Editing a minibinder against ribonuclease HII

The target is ribonuclease HII from the Bacteroidota/Chlorobiota group.

Target sequence: MKTATTTLEESFWSSGHLVAGVDEVGRGALAGPVVACAVVLNPERIPSKVADSKSLSADQRQQLADQIFTDSLAVFVAQRDNVHIDRVNILEATFDAMFEAIRGLRQRPDHLLIDGNRFRQHPIPSTTVVRGDASSVSIAAASIVAKVVRDTWMRQEAELMWPKYGFARHVGYGTVAHRNAILTHGPCEIHRRTFLKNILP

Starting binder sequence: MSEEEREREKKEVRKELRKKAKEAVKEEGLKGLHVQVFAGPDEDEDGKFENIAIAVLFPDDTSEEQKEKIYEKFEELIEEFLEEEN

The two are predicted to dock like this:
Amino acid sequence: MKTATTTLEESFWSSGHLVAGVDEVGRGALAGPVVACAVVLNPERIPSKVADSKSLSADQRQQLADQIFTDSLAVFVAQRDNVHIDRVNILEATFDAMFEAIRGLRQRPDHLLIDGNRFRQHPIPSTTVVRGDASSVSIAAASIVAKVVRDTWMRQEAELMWPKYGFARHVGYGTVAHRNAILTHGPCEIHRRTFLKNILP
Amino acid sequence: MSEEEREREKKEVRKELRKKAKEAVKEEGLKGLHVQVFAGPDEDEDGKFENIAIAVLFPDDTSEEQKEKIYEKFEELIEEFLEEEN
């Protein structure tokens, strides 16, 4: 069973250092923003369910996000919209969102644990962690918050404004239903036009 | 208080604060912002909330000055809410 642990954080915490976990959600979606979150956990108040967040229901994930936001030393969420993504590309937009999320932290971390295999050079020392949401509780917490924030926006605001596409169900990802809606109605204002090459002529 | 009753109370708190936060955002000239409220899972012996957080997804072209003004208003709303409810 793959669950996130505190192993990567322990040497920093035992030295009195602050560590931020950073992750993003929405990188593969056809519509909507990419959302990044940075979290500085309180080592004394780590929610137990952070380690296995992928098995949670939407209501359970919301409860966990509530706990992360209120018990952590610092949490910040940032985004880049589809227009920005199309202008620069998804990788650079993700880094832009991550940089803003880190900058917004009210407590400056001494080290960054970044989900993935690459990151842009940052003044704060960083370590990339492949599948970091399954290894680091800090990255897992960031992943949970980013997902709750992005999915809620897609299910509520995007569904309300653009009801023809099924955003309440797929949250912008390229399901068969989403692709068919794009073919039928054309893309809407939040679609990532550069992602639609294989769908639209 | 039961788990179900507590979750219902959190939903009402989120709804009330989200409404106030959206009004504050509008007063600063930003429209259409998505605001989300997070209510702490713990309460003291009196059933009062111990912590509230407000998050917002800003449009890409929002200035740092606008962001700071919004965050200041959110902090005021949270303090007022916790003082009234507590």

All structures and binding outcomes described here are computational predictions, not measurements.

The first mutant carries A53H, on the binder's second strand, and computed binding goes up. Ala53 rests against the target's Phe69; histidine keeps that contact and also reaches target Thr70, while binder Glu64 gains a salt bridge to target Arg103. The larger side chain probably covers this patch of helix better. This mutant becomes the parent sequence, the best design so far, on which new edits are made and judged.

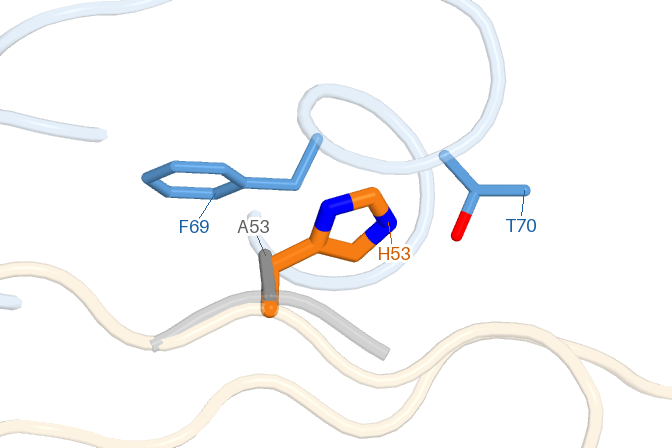
A53H beside target Phe69 and Thr70, with the old side chain in gray, the new one in orange and target residues in blue. Dashes in these pictures mark polar contacts in a single prediction; the discussion ignores those that don't recur across predictions.

E75V, in the binder's second helix, is predicted to be deleterious. Glu75 pairs with the target's Arg106, whereas valine is short, uncharged and finds no lasting partner. The contacts just gained with target Thr70 and Arg103 also disappear. Losing the charge pair is the likely cause, and the edit is dropped.

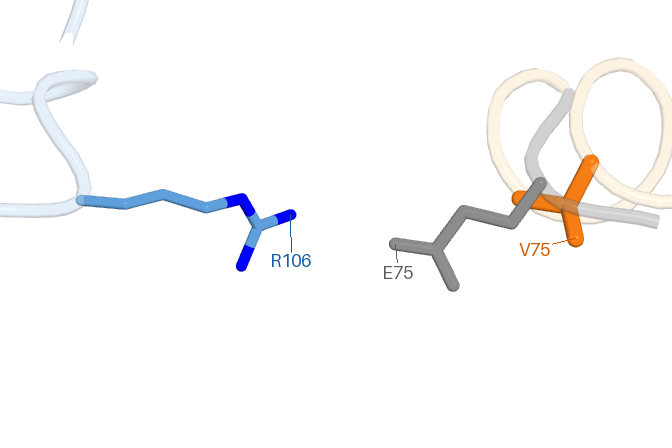
E75V with target Arg106.

The next mutant combines E7N in the first helix, A39N on the first strand and H53F on the second. Computed binding goes down. Asn7 loses the contact that Glu7 makes with target Gln63. Asn39 keeps a backbone hydrogen bond to target Asp66, and Phe53 touches the same residues as histidine. The loss at position 7 may matter, but the edits cannot be separated, and none is kept.

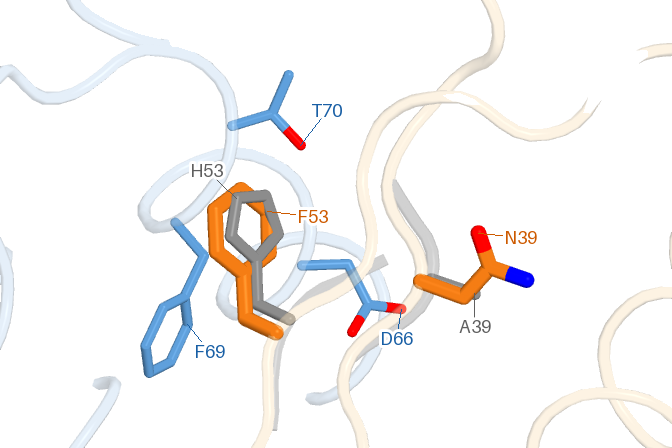
H53F and A39N with target Asp66, Phe69 and Thr70.

With K67D, in the second helix, computed binding goes down sharply. Lys67 forms a salt bridge with the target's Glu100, and the mutant cannot be placed reliably on the target. Aspartate presumably turns an attraction into a repulsion, so lysine stays.

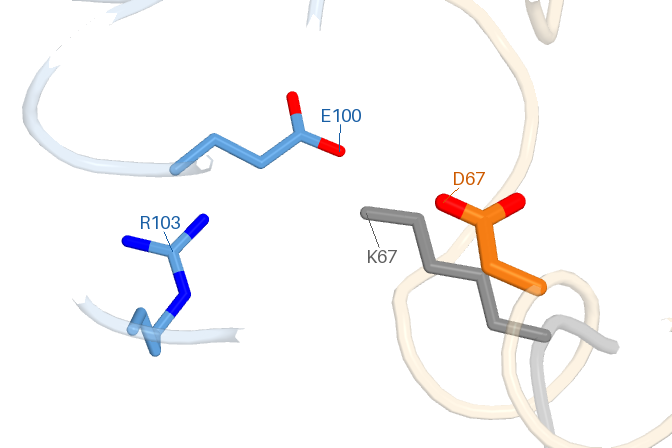
K67D with target Glu100 and Arg103.

Together, R18T in the first helix, H34F on the first strand and P41K in a loop are predicted to be neutral. Thr18 gives up arginine's hydrogen bond to target Gln156 and salt bridge to Glu157, and Lys41 loses proline's contact with target Gln67. Phe34, however, extends histidine's packing from target Trp153 to Thr152 and Glu157. Gains and losses may cancel, and the parent sequence is unchanged.

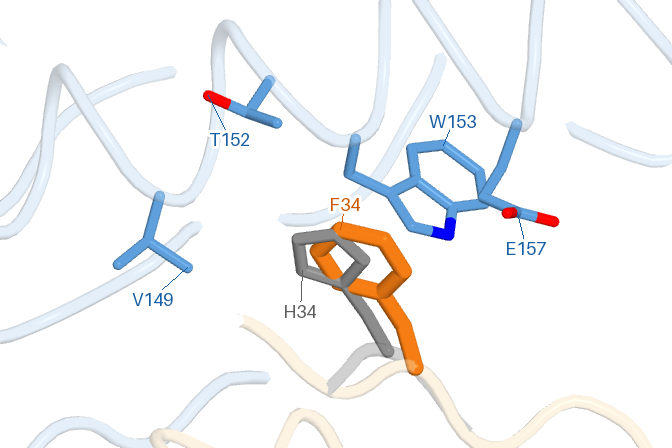
H34F with target Val149, Thr152, Trp153 and Glu157.

F38Y, on the first strand, is predicted to be strongly deleterious. Phe38 nestles among the target's Ala65, Asp66, Phe69, Val148 and Val149, and with tyrosine no dependable complex emerges. The only difference is a hydroxyl group, which suggests that this largely nonpolar pocket lacks either room or a hydrogen-bond partner for it. Phenylalanine is retained.

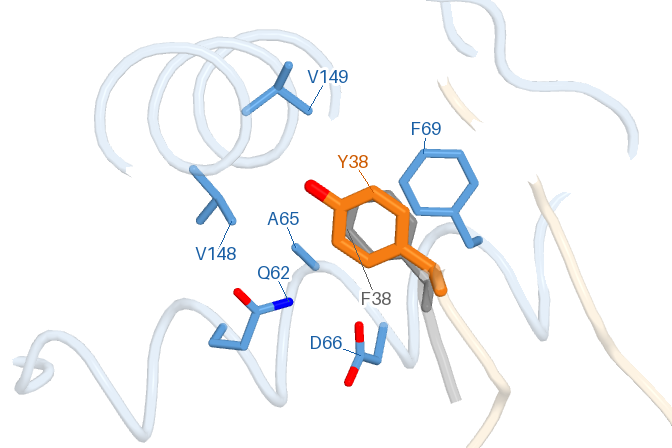
F38Y among target Ala65, Asp66, Phe69, Val148 and Val149.

Pairing E3Q in the first helix with A39P on the first strand makes computed binding go up substantially. Glu3 has no stable partner, and Gln3 only grazes target Gln63. Pro39 gives up alanine's backbone hydrogen bond to target Asp66 and just brushes that residue and Thr70. Elsewhere, binder Leu57 gains packing against target Trp153, but several contacts vanish, including that of binder His53 with target Thr70. The contacts do not explain so large a gain. Proline may stiffen the backbone, though neither edit is tested alone. Both enter the parent sequence.

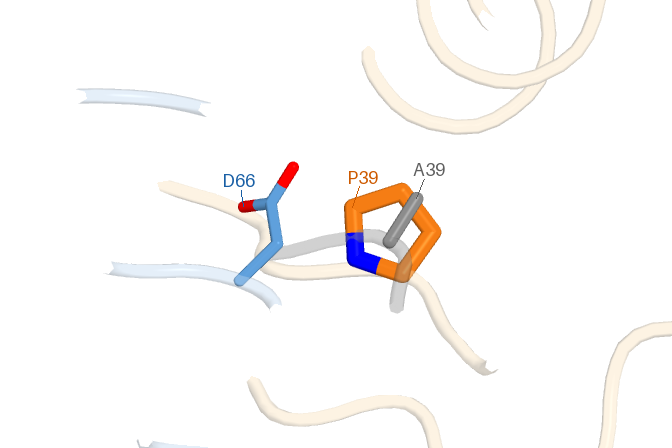
A39P with target Asp66.

Q36A on the first strand, L57N on the second and D60L in the following loop come next, and computed binding goes down steeply. In the parent sequence, Gln36 lies against target Val149 and Thr152 and hydrogen-bonds to the Val149 backbone. Binder Leu57 sits among target Val35, Gln79, Val149 and Trp153, and binder Asp60 hydrogen-bonds to the backbone of target Asp81. The mutant has no reliable bound arrangement and is discarded. The edits plausibly remove nonpolar packing and hydrogen bonds at once.

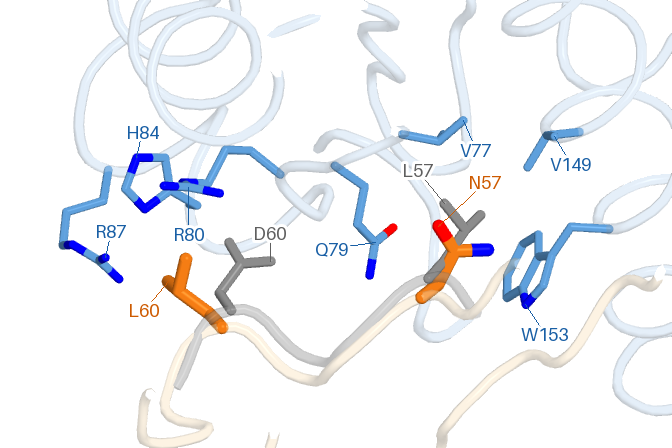
L57N and D60L, with the mutant laid onto the earlier design's pose, near target Gln79, Arg80, His84, Val149 and Trp153.

The edit K10Y, in the first helix, is predicted to be highly deleterious. Lys10 lies against the target's Asp66 and forms a salt bridge with it, while tyrosine makes no persistent contact. A positive charge seems important here, and the parent sequence keeps it.

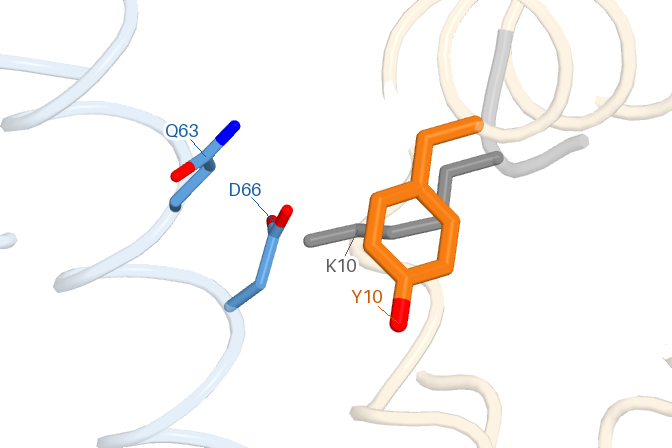
K10Y with target Gln63 and Asp66.

Another mutant changes both strands through H34Y, H53Y and L57Q. Computed binding goes down markedly, and its position on the target is left uncertain. Before the edits, His34 touches target Trp153, Gln156 and Glu157, and binder His53 touches target Phe69. Binder Leu57 again gives way to a polar amide in mostly nonpolar surroundings, a reasonable suspect, although either tyrosine could also contribute. None of these edits is carried forward.

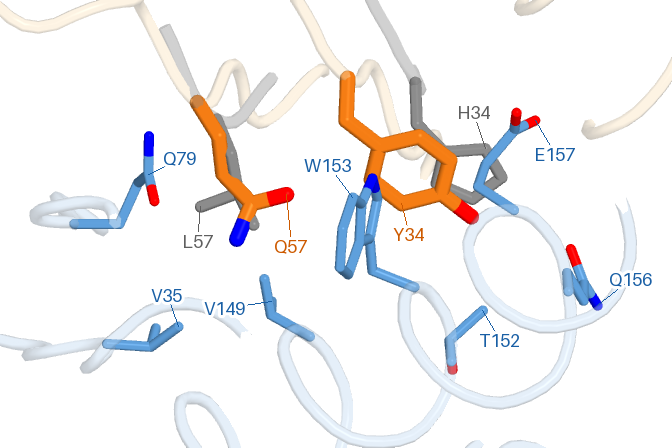
L57Q and H34Y with target Val35, Gln79, Val149, Trp153, Gln156 and Glu157.

V37E on the first strand, with the loop edits P41S and D60L, is predicted to be very deleterious. Val37 and Pro41 only skim the target's Asp66 and Thr70, respectively, yet the mutant yields no trustworthy complex. Glutamate may be repelled by target Asp66, and leucine's side chain cannot hydrogen-bond to target Asp81. The blame cannot be apportioned, and the parent sequence stands.

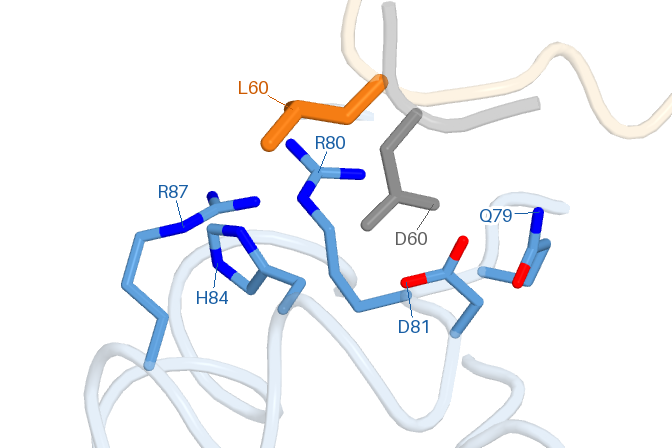
D60L with target Gln79, Arg80, Asp81, His84 and Arg87.

When the loop edit D60P is made alone, computed binding goes down a long way. Aspartate's packing against target Arg80 and Asp81 and its hydrogen bond give way to glancing contacts with target Asp81, Asn82 and Ile190. The binder shifts, and its Glu64 loses the salt bridge to target Arg103. Proline has neither a backbone NH nor a polar side chain, which probably suits this site poorly. The edit is rejected.

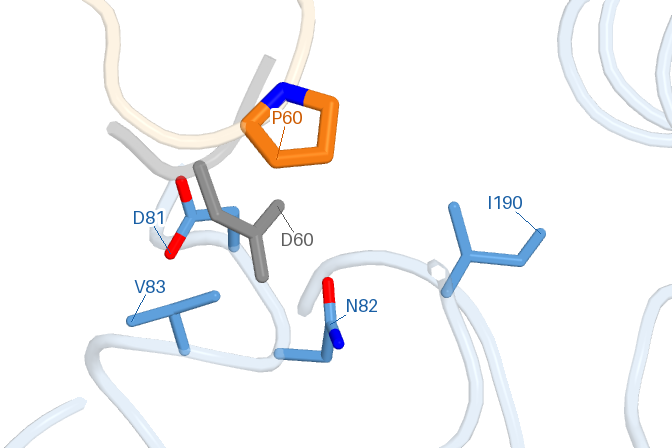
D60P, with the old binder laid onto the new pose, near target Asp81, Asn82, Val83 and Ile190.

A mutant with L33V in a loop, H34F on the first strand and D60S in the loop after the second strand is predicted to be beneficial. Position 33 has no stable target contact before or after. Phe34 keeps histidine's contacts with target Trp153 and Glu157 but not Gln156, which now hydrogen-bonds to binder Arg18. Ser60 hydrogen-bonds to both the backbone and side chain of target Asp81 and rests against target His84. Unlike aspartate, it brings no negative charge close to Asp81. That is a plausible source of the gain, though D60S is not tested alone. All three edits join the parent sequence.

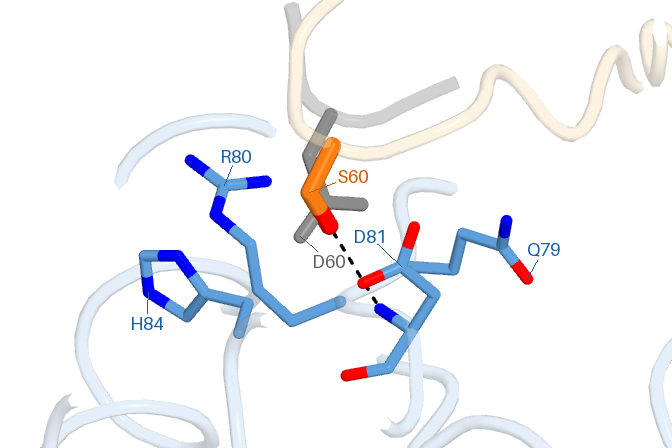
D60S with target Gln79, Arg80, Asp81 and His84.

I54V, on the second strand, leaves computed binding about the same. Either residue merely brushes the target's Phe69, so trimming a methyl group probably changes little at the interface. The parent sequence keeps isoleucine.

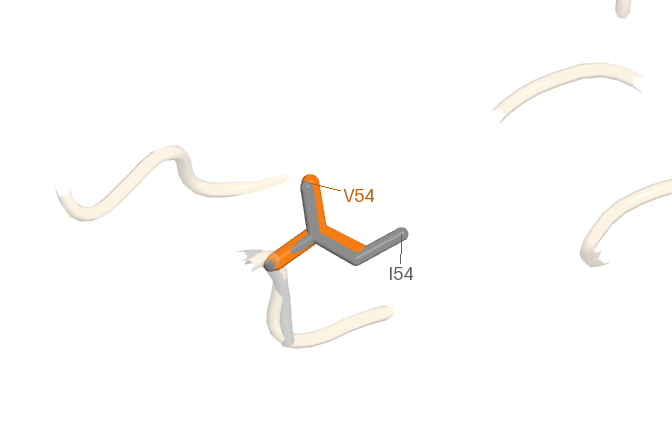
I54V, with no target residue near enough to be drawn.

E23K, in the first helix, is predicted to be neutral. Neither side chain engages the target steadily, which may be why the charge reversal is tolerated. Binder Glu64 loses its salt bridge to target Arg103, suggesting that this pair is dispensable. The edit is not adopted.

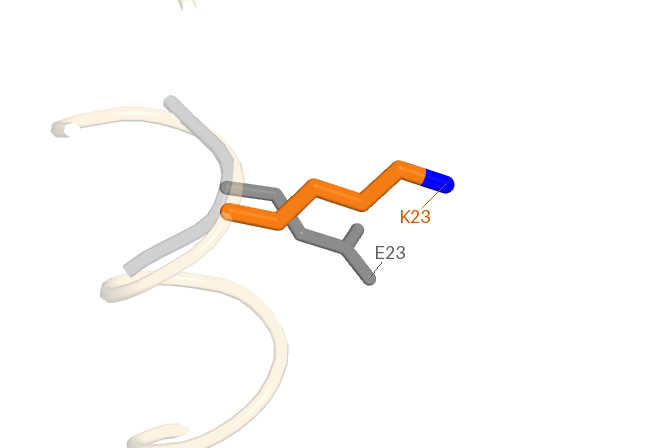
E23K, with no target residue close enough to appear.

With K10E, also in the first helix, computed binding goes down greatly. The salt bridge from Lys10 to target Asp66 is lost, and binder Glu7 and Arg14 stop packing against target Gln63 and Gln62, respectively. New contacts elsewhere do not compensate. Repulsion may contribute, but uncharged tyrosine also fares badly here, so the missing positive charge is the simpler explanation. Lysine stays.

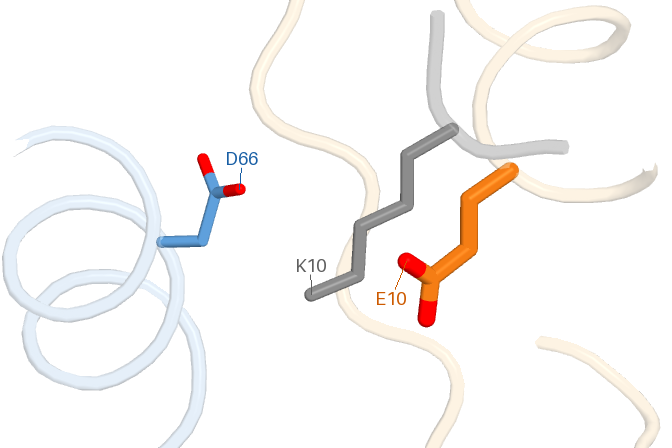
K10E with target Asp66.

The best design overall carries E3Q, L33V, H34F, A39P, A53H and D60S. Its computed binding is far above that of the starting binder, and its interface is predicted with confidence.

Final binder sequence: MSQEEREREKKEVRKELRKKAKEAVKEEGLKGVFVQVFPGPDEDEDGKFENIHIAVLFPSDTSEEQKEKIYEKFEELIEEFLEEEN

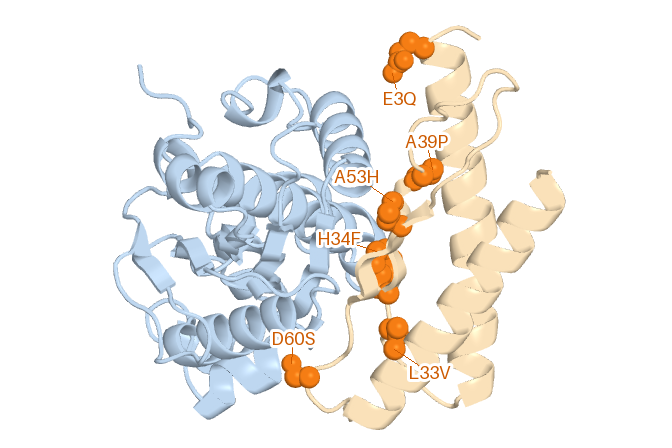
The whole final complex, with the target in pale blue, the binder in pale orange and side chains that differ from the start as orange spheres.

Against this target, the predictions favor a largely nonpolar strand face. Binder Phe38 fills the pocket by target Phe69 and Val149, and histidine is preferred over alanine at binder position 53. Binder Leu57 and Phe34 pack against target Trp153, and binder Gln36 bonds to the backbone of target Val149, although the evidence for these three comes only from combined edits. Gln3 and Pro39 in the binder are favored as a pair, for reasons the contacts leave unclear.

Around that face, the predictions favor complementary charges: binder Lys10 for target Asp66, binder Lys67 for target Glu100, and binder Glu75 for target Arg106. Binder position 60 appears to suit a small hydrogen-bonding side chain such as serine. The binder edits to avoid are tyrosine at 38, proline at 60, and removal or reversal of those charges. Polar amides at 57 and leucine at 60 are also suspect, since computed binding goes down sharply in every combination that contains them.